# Nanobody variants against Streptococcus pyogenes ClpP

The target is the ATP-dependent Clp protease proteolytic subunit of Streptococcus pyogenes.

Target sequence: MIPVVIEQTSRGERSYDIYSRLLKDRIIMLTGPVEDNMANSVIAQLLFLDAQDNTKDIYLYVNTPGGSVSAGLAIVDTMNFIKADVQTIVMGMAASMGTVIASSGTKGKRFMLPNAEYMIHQPMGGTGGGTQQTDMAIAAEHLLKTRHRLEKILAQNAGKTIKQIHKDAERDYWMSAEETLAYGFIDEIMENNELK

Starting nanobody, numbered sequentially along the chain: EVQLVESGGGLVQPGGSLRLSCAASGFKFSWSLLSWVRQAPGKGLEWVATIGGNGSWQDYVDSVKGRFTISRDNAKKSLYLQMNSLRAEDTAVYYCAKRLMGGPGIIYKYRGQGTLVTVSS

In silico complex, binder last:
């Protein structure tokens, strides 16, 4: 069930679902696994807010275990394509593609709540049963290219070398908020919301 | 309660150097992105430099790049601005600043009383 909120306006009461009301304040919720439908929804919201006012920040809250590389990269590309700054705020977790998205926020505006976690690892892939040797070679080469692309993005975002990212991502590499800050993926740990 | 206390200002000749300090309390210092901002006589507030919580990331306004260095000591809860090759246009009251958490854009709600830097021949 999506909560409904009621707001008093100069023309009487307005009813919103909670996500529509948050969007009015330029807040986008990126929650759950990264897949095409979720990514398209996030992308549409980014484009809408940027078209509405490209001088005001967009607030992207991230809580995701990751998912589809192509869907996640579409989100990242859109974040870079638009003119508005994108603040990223990690709550719960940013894992796998979630770390690529969250760390791609505007430098100086990448945030994390105190009990949230980051996790980087190499992309996983495989082929189905009965796969011919040629198809396995194509899949393996694509996976390597994908890994290099993702590691380059993470390296740029953290201010690390690609070699360092490659080494750290060989296995699941979990980081607390303080460890994530020290690593370079975020700019500040956000303890309190100080909005009036 | 957030407190920021600037010090180290003074009168210097062009080409001289000063080091500003800021003592901080009342918040998780190592978690916070911190900035130096300045206000020249009769002018608005100008952003000078920003440093991330771990100190590995810094950014500067173009007019001070290569001359100013922002740094922090998280153990002492202190923020610093090393100012070299000072020019007359650097004359201002300098403030140690912390932005409003969760606020729109960049709002430097938390500032100390400032420390005056005068560069005069």
């Amino acid at each position: 069930m999506i909560p409904v909120v009621i707001e008093q306006t100069s023309r009487g009461e307005r009813s919103y679902d909670i996500y529509s009301r948050l969007l009015k304040d330029r807040i986008i919720m990126l929650t759950g696994p990264v897949e095409d439908n979720m990514a398209n929804s996030v992308i549409a919201q980014l484009l809408f807010l940027d078209a509405q006012d490209n001088t005001k920040d967009i607030y992207l809250y991230v809580n995701t275990p990751g998912g589809s590389v192509s869907a996640g990269l579409a989100i990242v590309d859109t974040m870079n394509f638009i003119k508005a700054d994108v603040q990223t705020i990690v709550m719960g977790m940013a894992a796998s593609m979630g770390t690529v998205i969250a760390s791609s926020g505007t430098k100086g505006k990448r945030f994390m709540l105190p009990n949230a976690e980051y996790m980087i690892h190499q992309p996983m892939g495989g082929t189905g049963g009965g796969t011919q040797q040629t198809d396995m070679a194509i899949a393996a080469e694509h996976l390597l290219k994908t890994r290099h692309r993702l590691e380059k993005i993470l390296a740029q975002n953290a201010g690390k070398t690609i070699k360092q990212i490659h080494k750290d991502a060989e296995r699941d590499y979990w980081m607390s908020a303080e460890e994530t800050l020290a690593y370079g993926f975020i700019d500040e740990i956000m303890e309190n919301n100080e909005l009036k | 309660e957030v407190q920021l206390v600037e010090s180290g200002g003074g009168l210097v000749q062009p080409g001289g150097s000063l080091r500003l300090s800021c003592a901080a309390s009342g918040f998780k210092f190592s978690w916070s992105l911190l900035s130096w901002v300045r206000q020249a006589p009769g002018k608005g507030l100008e952003w000078v430099a920003t440093i991330g919580g771990n100190g590995s990331w810094q950014d500067y306004v173009d007019s001070v790049k290569g001359r100013f260095t922002i740094s922090r000591d998280n153990a002492k809860k202190s923020l610093y601005l090393q100012m070299n090759s000072l020019r007359a246009e650097d004359t201002a009251v300098y403030y140690c600043a912390k932005r409003l958490m969760g606020g729109p854009g960049i709002i430097y709600k938390y500032r100390g009383q400032g420390t005056l830097v005068t560069v005069s021949s």

All structures and binding changes here are computational predictions, not laboratory measurements.

## 1. Y110V

Y110V likely leaves complex formation largely unaffected, so the starting design remains the baseline. In the binder's CDR3, Y110 rests against target E194, whereas valine finds no lasting partner. Binder M101 also stops packing against E194, but new contacts from binder G53 to target D187, and from binder P104 and G105 to target Y59, may compensate.

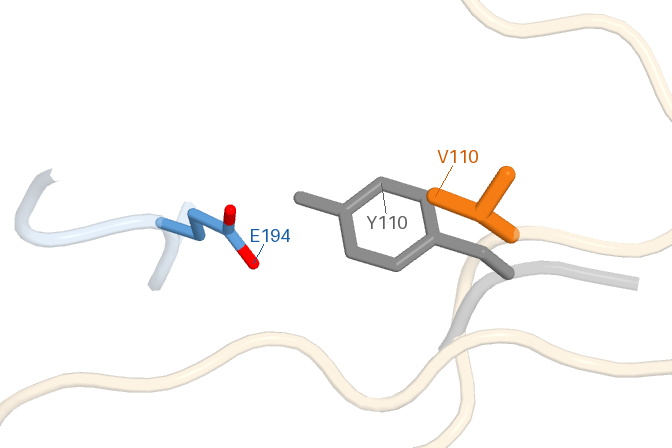
Y110V beside target E194, with the old side chain gray, the new one orange and the target blue. Throughout, dashed lines are the polar contacts of just the one model drawn; the text follows the consensus of the predictions, so the two can differ.

## 2. W57Y and G103F

For binding to the target, W57Y with G103F is predicted to be beneficial, and both join the baseline. In CDR2, tyrosine lies against target K107 and G108, as tryptophan does. In CDR3, F103 only grazes target L195. Elsewhere, binder L33 and G53 gain contact with target D187, and binder P104 with target Y59. The last two gains also occur in the neutral first variant, so the contacts explain little, and neither replacement can take the credit alone.

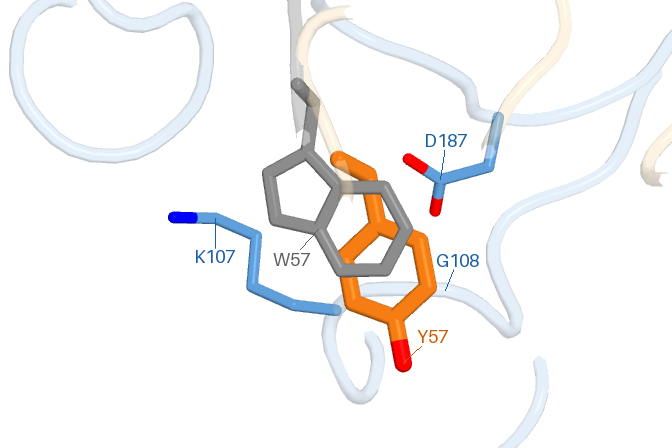
W57Y with target K107, G108 and D187.

## 3. W31K

When introduced into this binder, W31K is predicted to impair binding severely, and it is dropped. W31 in CDR1 nestles among target P114, E178, I189 and E191, hydrogen-bonding to E178 and pairing backbones with I189. With lysine, the binder cannot be placed reliably. A flexible, charged chain probably cannot stand in for the broad indole ring, even beside two glutamates.

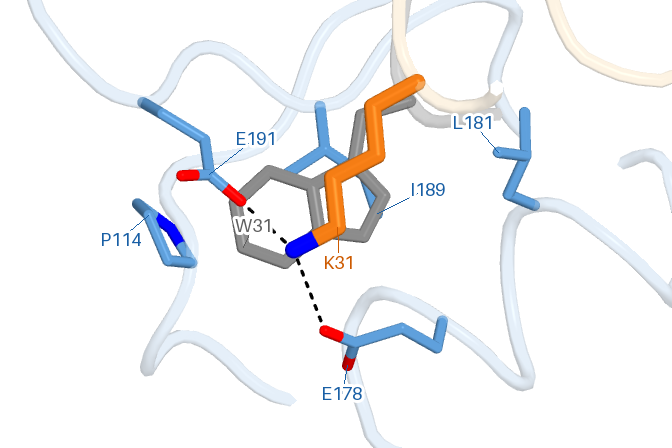
W31K with target P114, E178, L181, I189 and E191.

## 4. L33K and G102V

With L33K and G102V, predicted binding suffers, and the baseline stands. L33 in CDR1 touches target D187 and E188, with a backbone hydrogen bond to E188. Lysine still touches E188 but gives up the rest, bonding instead to the backbone of target G108. In CDR3, V102 loses glycine's faint contact with target M190. Either replacement could be responsible.

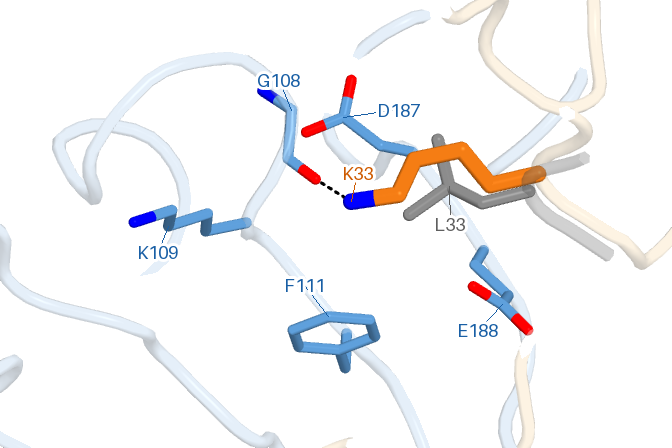
L33K with target G108, K109, F111, D187 and E188.

## 5. G53A

With G53A, this binder is expected to grip the target better, and it becomes the baseline. This CDR2 residue keeps its backbone pairing with target D187, while the added methyl group meets target L181. That small hydrophobic contact plausibly helps. CDR3 also adjusts: binder G102 gains a hydrogen bond to target Q87, although binder K98 loses a salt bridge to target E194.

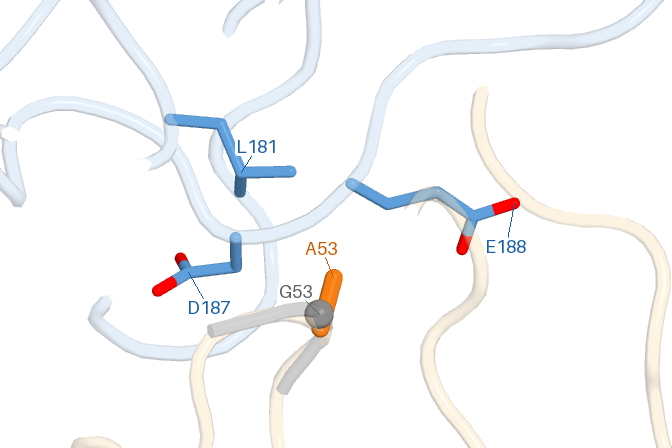
G53A with target L181, D187 and E188.

## 6. P104S

Carrying P104S, the binder forms a weaker predicted interaction than the baseline does, so proline stays. P104 in CDR3 sits against target D25, I27 and Y59. Serine offers only a backbone hydrogen bond to Y59, and binder G102 loses its bond to target Y61. Proline's ring probably supplies both packing and a restrained loop shape.

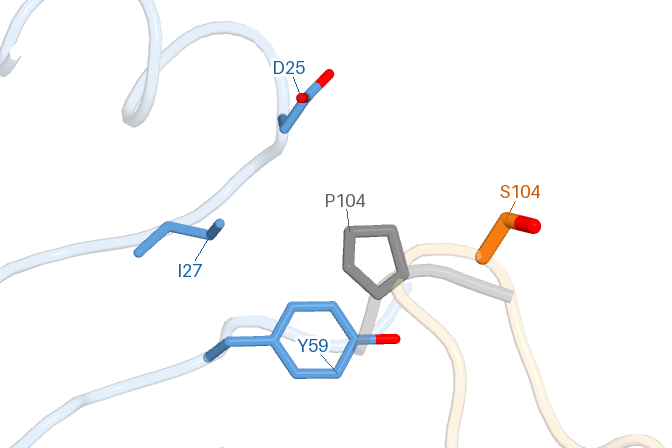
P104S with target D25, I27 and Y59.

## 7. P104L

P104L likely disfavors complex formation and is not kept. Leucine holds none of proline's contacts, and binder G102 loses its hydrogen bonds to target Y61 and Q87. Hydrophobicity alone appears insufficient here.

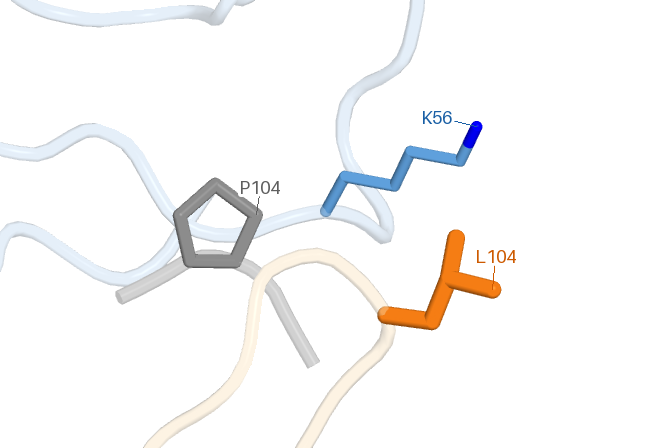
P104L near target K56, with the old binder laid onto the new pose.

## 8. G26F and K28V

The CDR1 pair G26F and K28V is predicted to be detrimental to binding and is discarded. Position 26 has no stable target contact before or after. Binder K28 lies along target E191 and hydrogen-bonds to it through the backbone, while valine merely brushes it. This loss is a plausible cause, although G26F could also alter the loop.

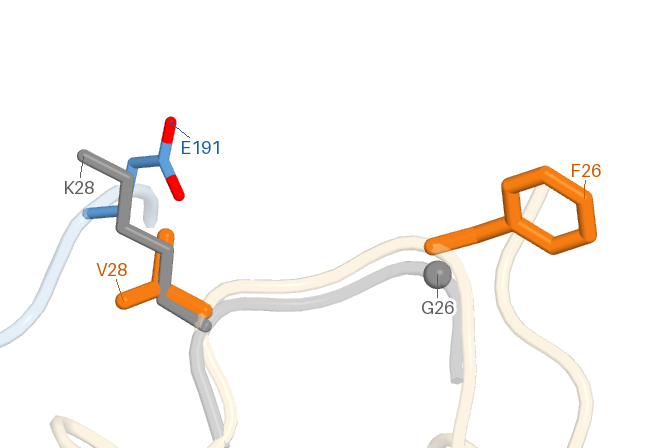
K28V and G26F with target E191.

## 9. W31Y

Introducing W31Y impairs modelled binding, so tryptophan stays. Tyrosine preserves the hydrogen bonds to target E178 and I189 but no longer reaches target P114. The larger ring system seems to matter beyond its hydrogen bonding.

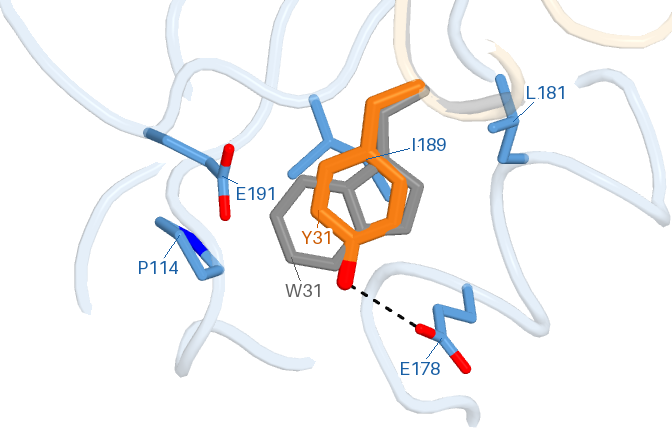
W31Y with target P114, E178, L181, I189 and E191.

## 10. G52N

In the case of G52N, predicted binding improves greatly, and the replacement enters the baseline. Glycine at this CDR2 position hardly reaches target D187. Asparagine lies against it and forms a hydrogen bond, its amide being a natural donor for a carboxylate. This apparently outweighs the CDR3 packing lost at target I27, K109 and M190.

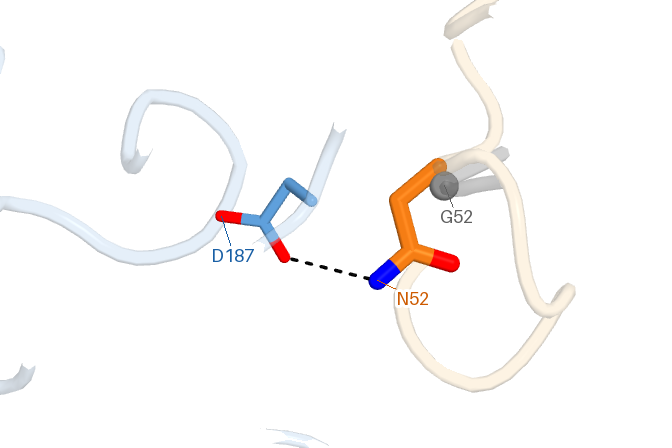
G52N with target D187.

## 11. K109I

With K109I, this binder is expected to grip the target far worse, and the baseline is unchanged. Binder K109 in CDR3 rests against target E194, while isoleucine has no steady partner. The binder shifts, breaking the backbone hydrogen bonds from its G102 and F103 to target Y61, Q87 and Y59. A long, positive side chain beside the glutamate may help hold the loop in place.

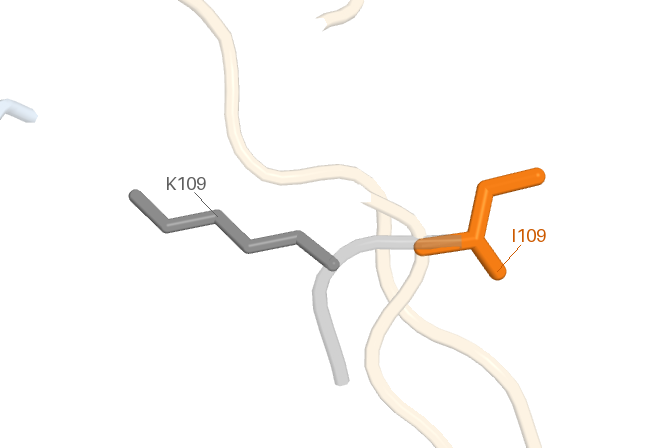
Binder K109I, with the old binder laid onto the new pose and no target residue near enough to draw.

## 12. W31Y and L100D

Carrying W31Y and L100D, the binder forms a much weaker predicted interaction than the baseline does, and neither is kept. Binder Y31 again misses target P114, and D100 in CDR3 loses leucine's light touch on target L195. The pose moves, and binder R99 takes over from K98 in the salt bridge to target E188. Aspartate may be unwelcome near this acidic surface, but its effect is not isolated.

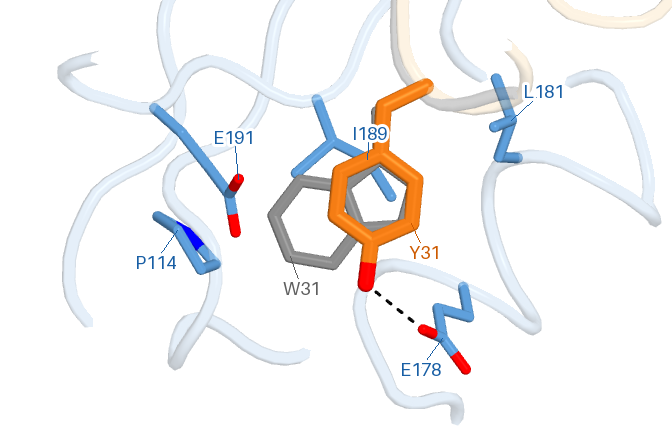
W31Y in the paired variant, with target P114, E178, L181, I189 and E191.

## 13. F103N

F103N likely disfavors complex formation strongly, so phenylalanine stays. Both residues make a backbone hydrogen bond to target Y59, although binder K109 loses contact with target E194. The contacts do not explain so large an effect.

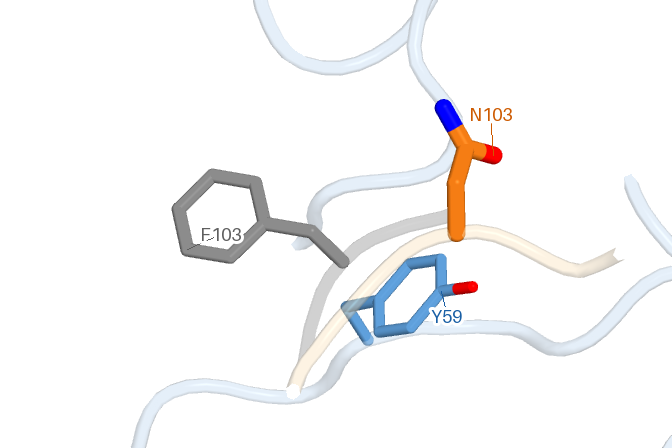
F103N with target Y59, the old binder laid onto the new pose.

## 14. P104G

For binding to the target, P104G is predicted to be highly detrimental and is dropped. Packing against target D25 and Y59 disappears, as do the hydrogen bond from binder G102 to target Y61 and the salt bridge from binder K98 to target E188. Flexible glycine, like serine and leucine, presumably fails to hold the loop as proline does.

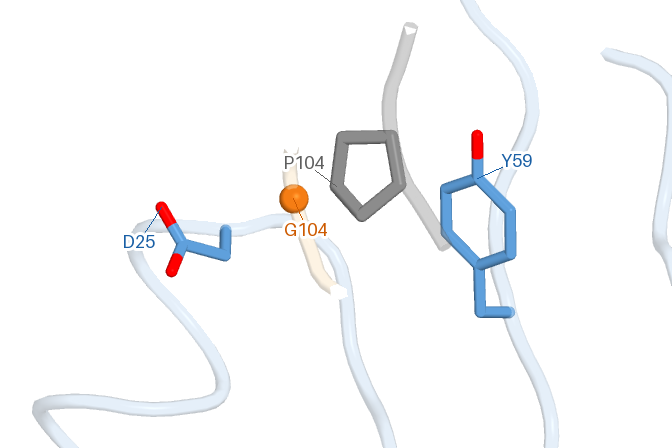
P104G with target D25 and Y59.

## 15. G102S and F103Y

Introduced together, G102S and F103Y sharply impair computed binding, and the baseline stands. Binder S102 lacks glycine's backbone hydrogen bonds to target Y61 and Q87. In a shifted pose, binder Y103 trades the bond to target Y59 for packing against target L22 and I27. The loop may need a backbone geometry that suits glycine, but the two effects cannot be separated.

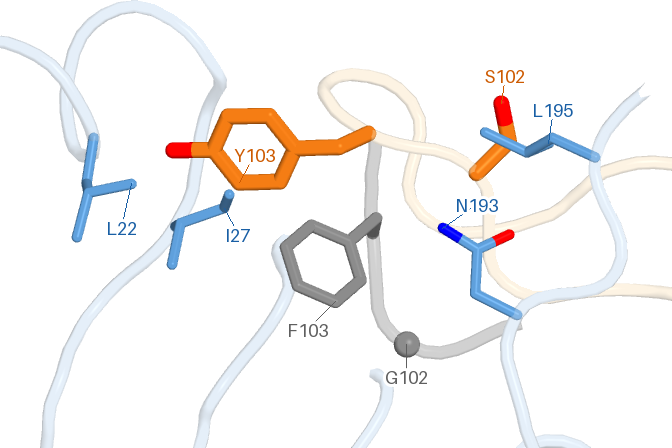
F103Y and G102S with target L22, I27, N193 and L195, the old binder laid onto the new pose.

## 16. K28R and K109P

With K28R and K109P, predicted binding suffers, so both lysines stay. Arginine reproduces the contacts with target E191, whereas proline loses the contact with target E194. That points toward K109P, in line with K109I, without proving it responsible.

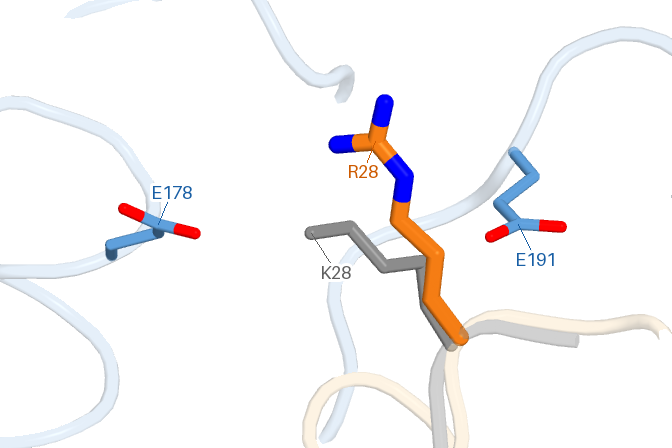
K28R with target E178 and E191.

## 17. M101D and F103M

With M101D and F103M, this binder is expected to grip the target worse, and neither is adopted. Position 101 still touches target F111, and position 103 still bonds to target Y59, but binder K28 loses its hydrogen bond to target E191. Aspartate may suit an aromatic neighbor less well than methionine, though the contacts leave the cause open.

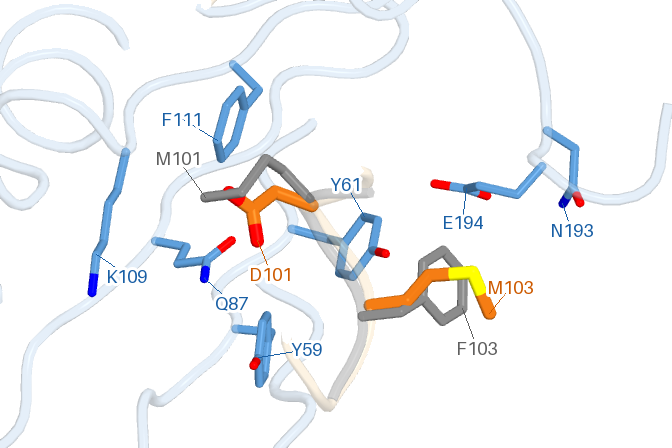
M101D and F103M with target Y59, Y61, Q87, K109, F111, N193 and E194.

## Final design

The best design carries G52N, G53A, W57Y and G103F. Its interface is modelled with confidence, and its predicted binding is far better than the starting design's.

Final sequence: EVQLVESGGGLVQPGGSLRLSCAASGFKFSWSLLSWVRQAPGKGLEWVATINANGSYQDYVDSVKGRFTISRDNAKKSLYLQMNSLRAEDTAVYYCAKRLMGFPGIIYKYRGQGTLVTVSS

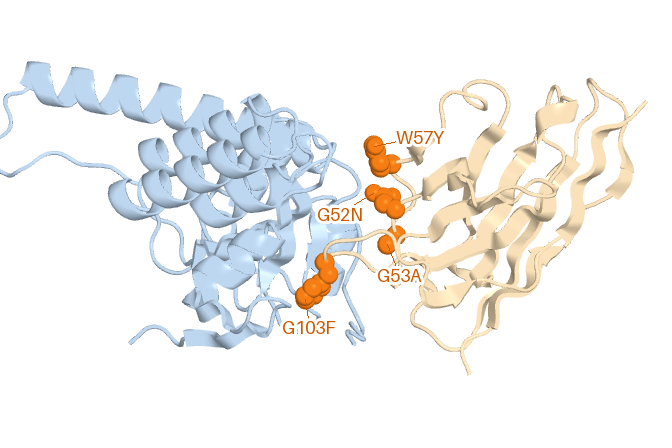
The final complex, with the target pale blue, the binder pale orange and the replaced side chains as orange spheres.

## What this target wants from a binder

The predictions favor close engagement of target L181 and D187 by CDR2, through a hydrogen-bonding asparagine at binder position 52 and a small, nonpolar alanine at 53. Binder Y57 and F103 are favored as a pair. In CDR1, the predictions favor tryptophan at 31, which spans target P114, E178, I189 and E191.

In CDR3, they favor G102, F103 and P104, which present backbone to target Y59, Y61 and Q87 and a proline ring to target D25 and Y59. Binder lysines 28, 98 and 109 meet target glutamates 191, 188 and 194, respectively, though only the last lysine is tested alone.

The predictions argue against shrinking binder W31, replacing P104, or placing asparagine at 103 or isoleucine at 109. New contacts that come at the cost of CDR3's backbone hydrogen bonds consistently accompany weaker predicted binding.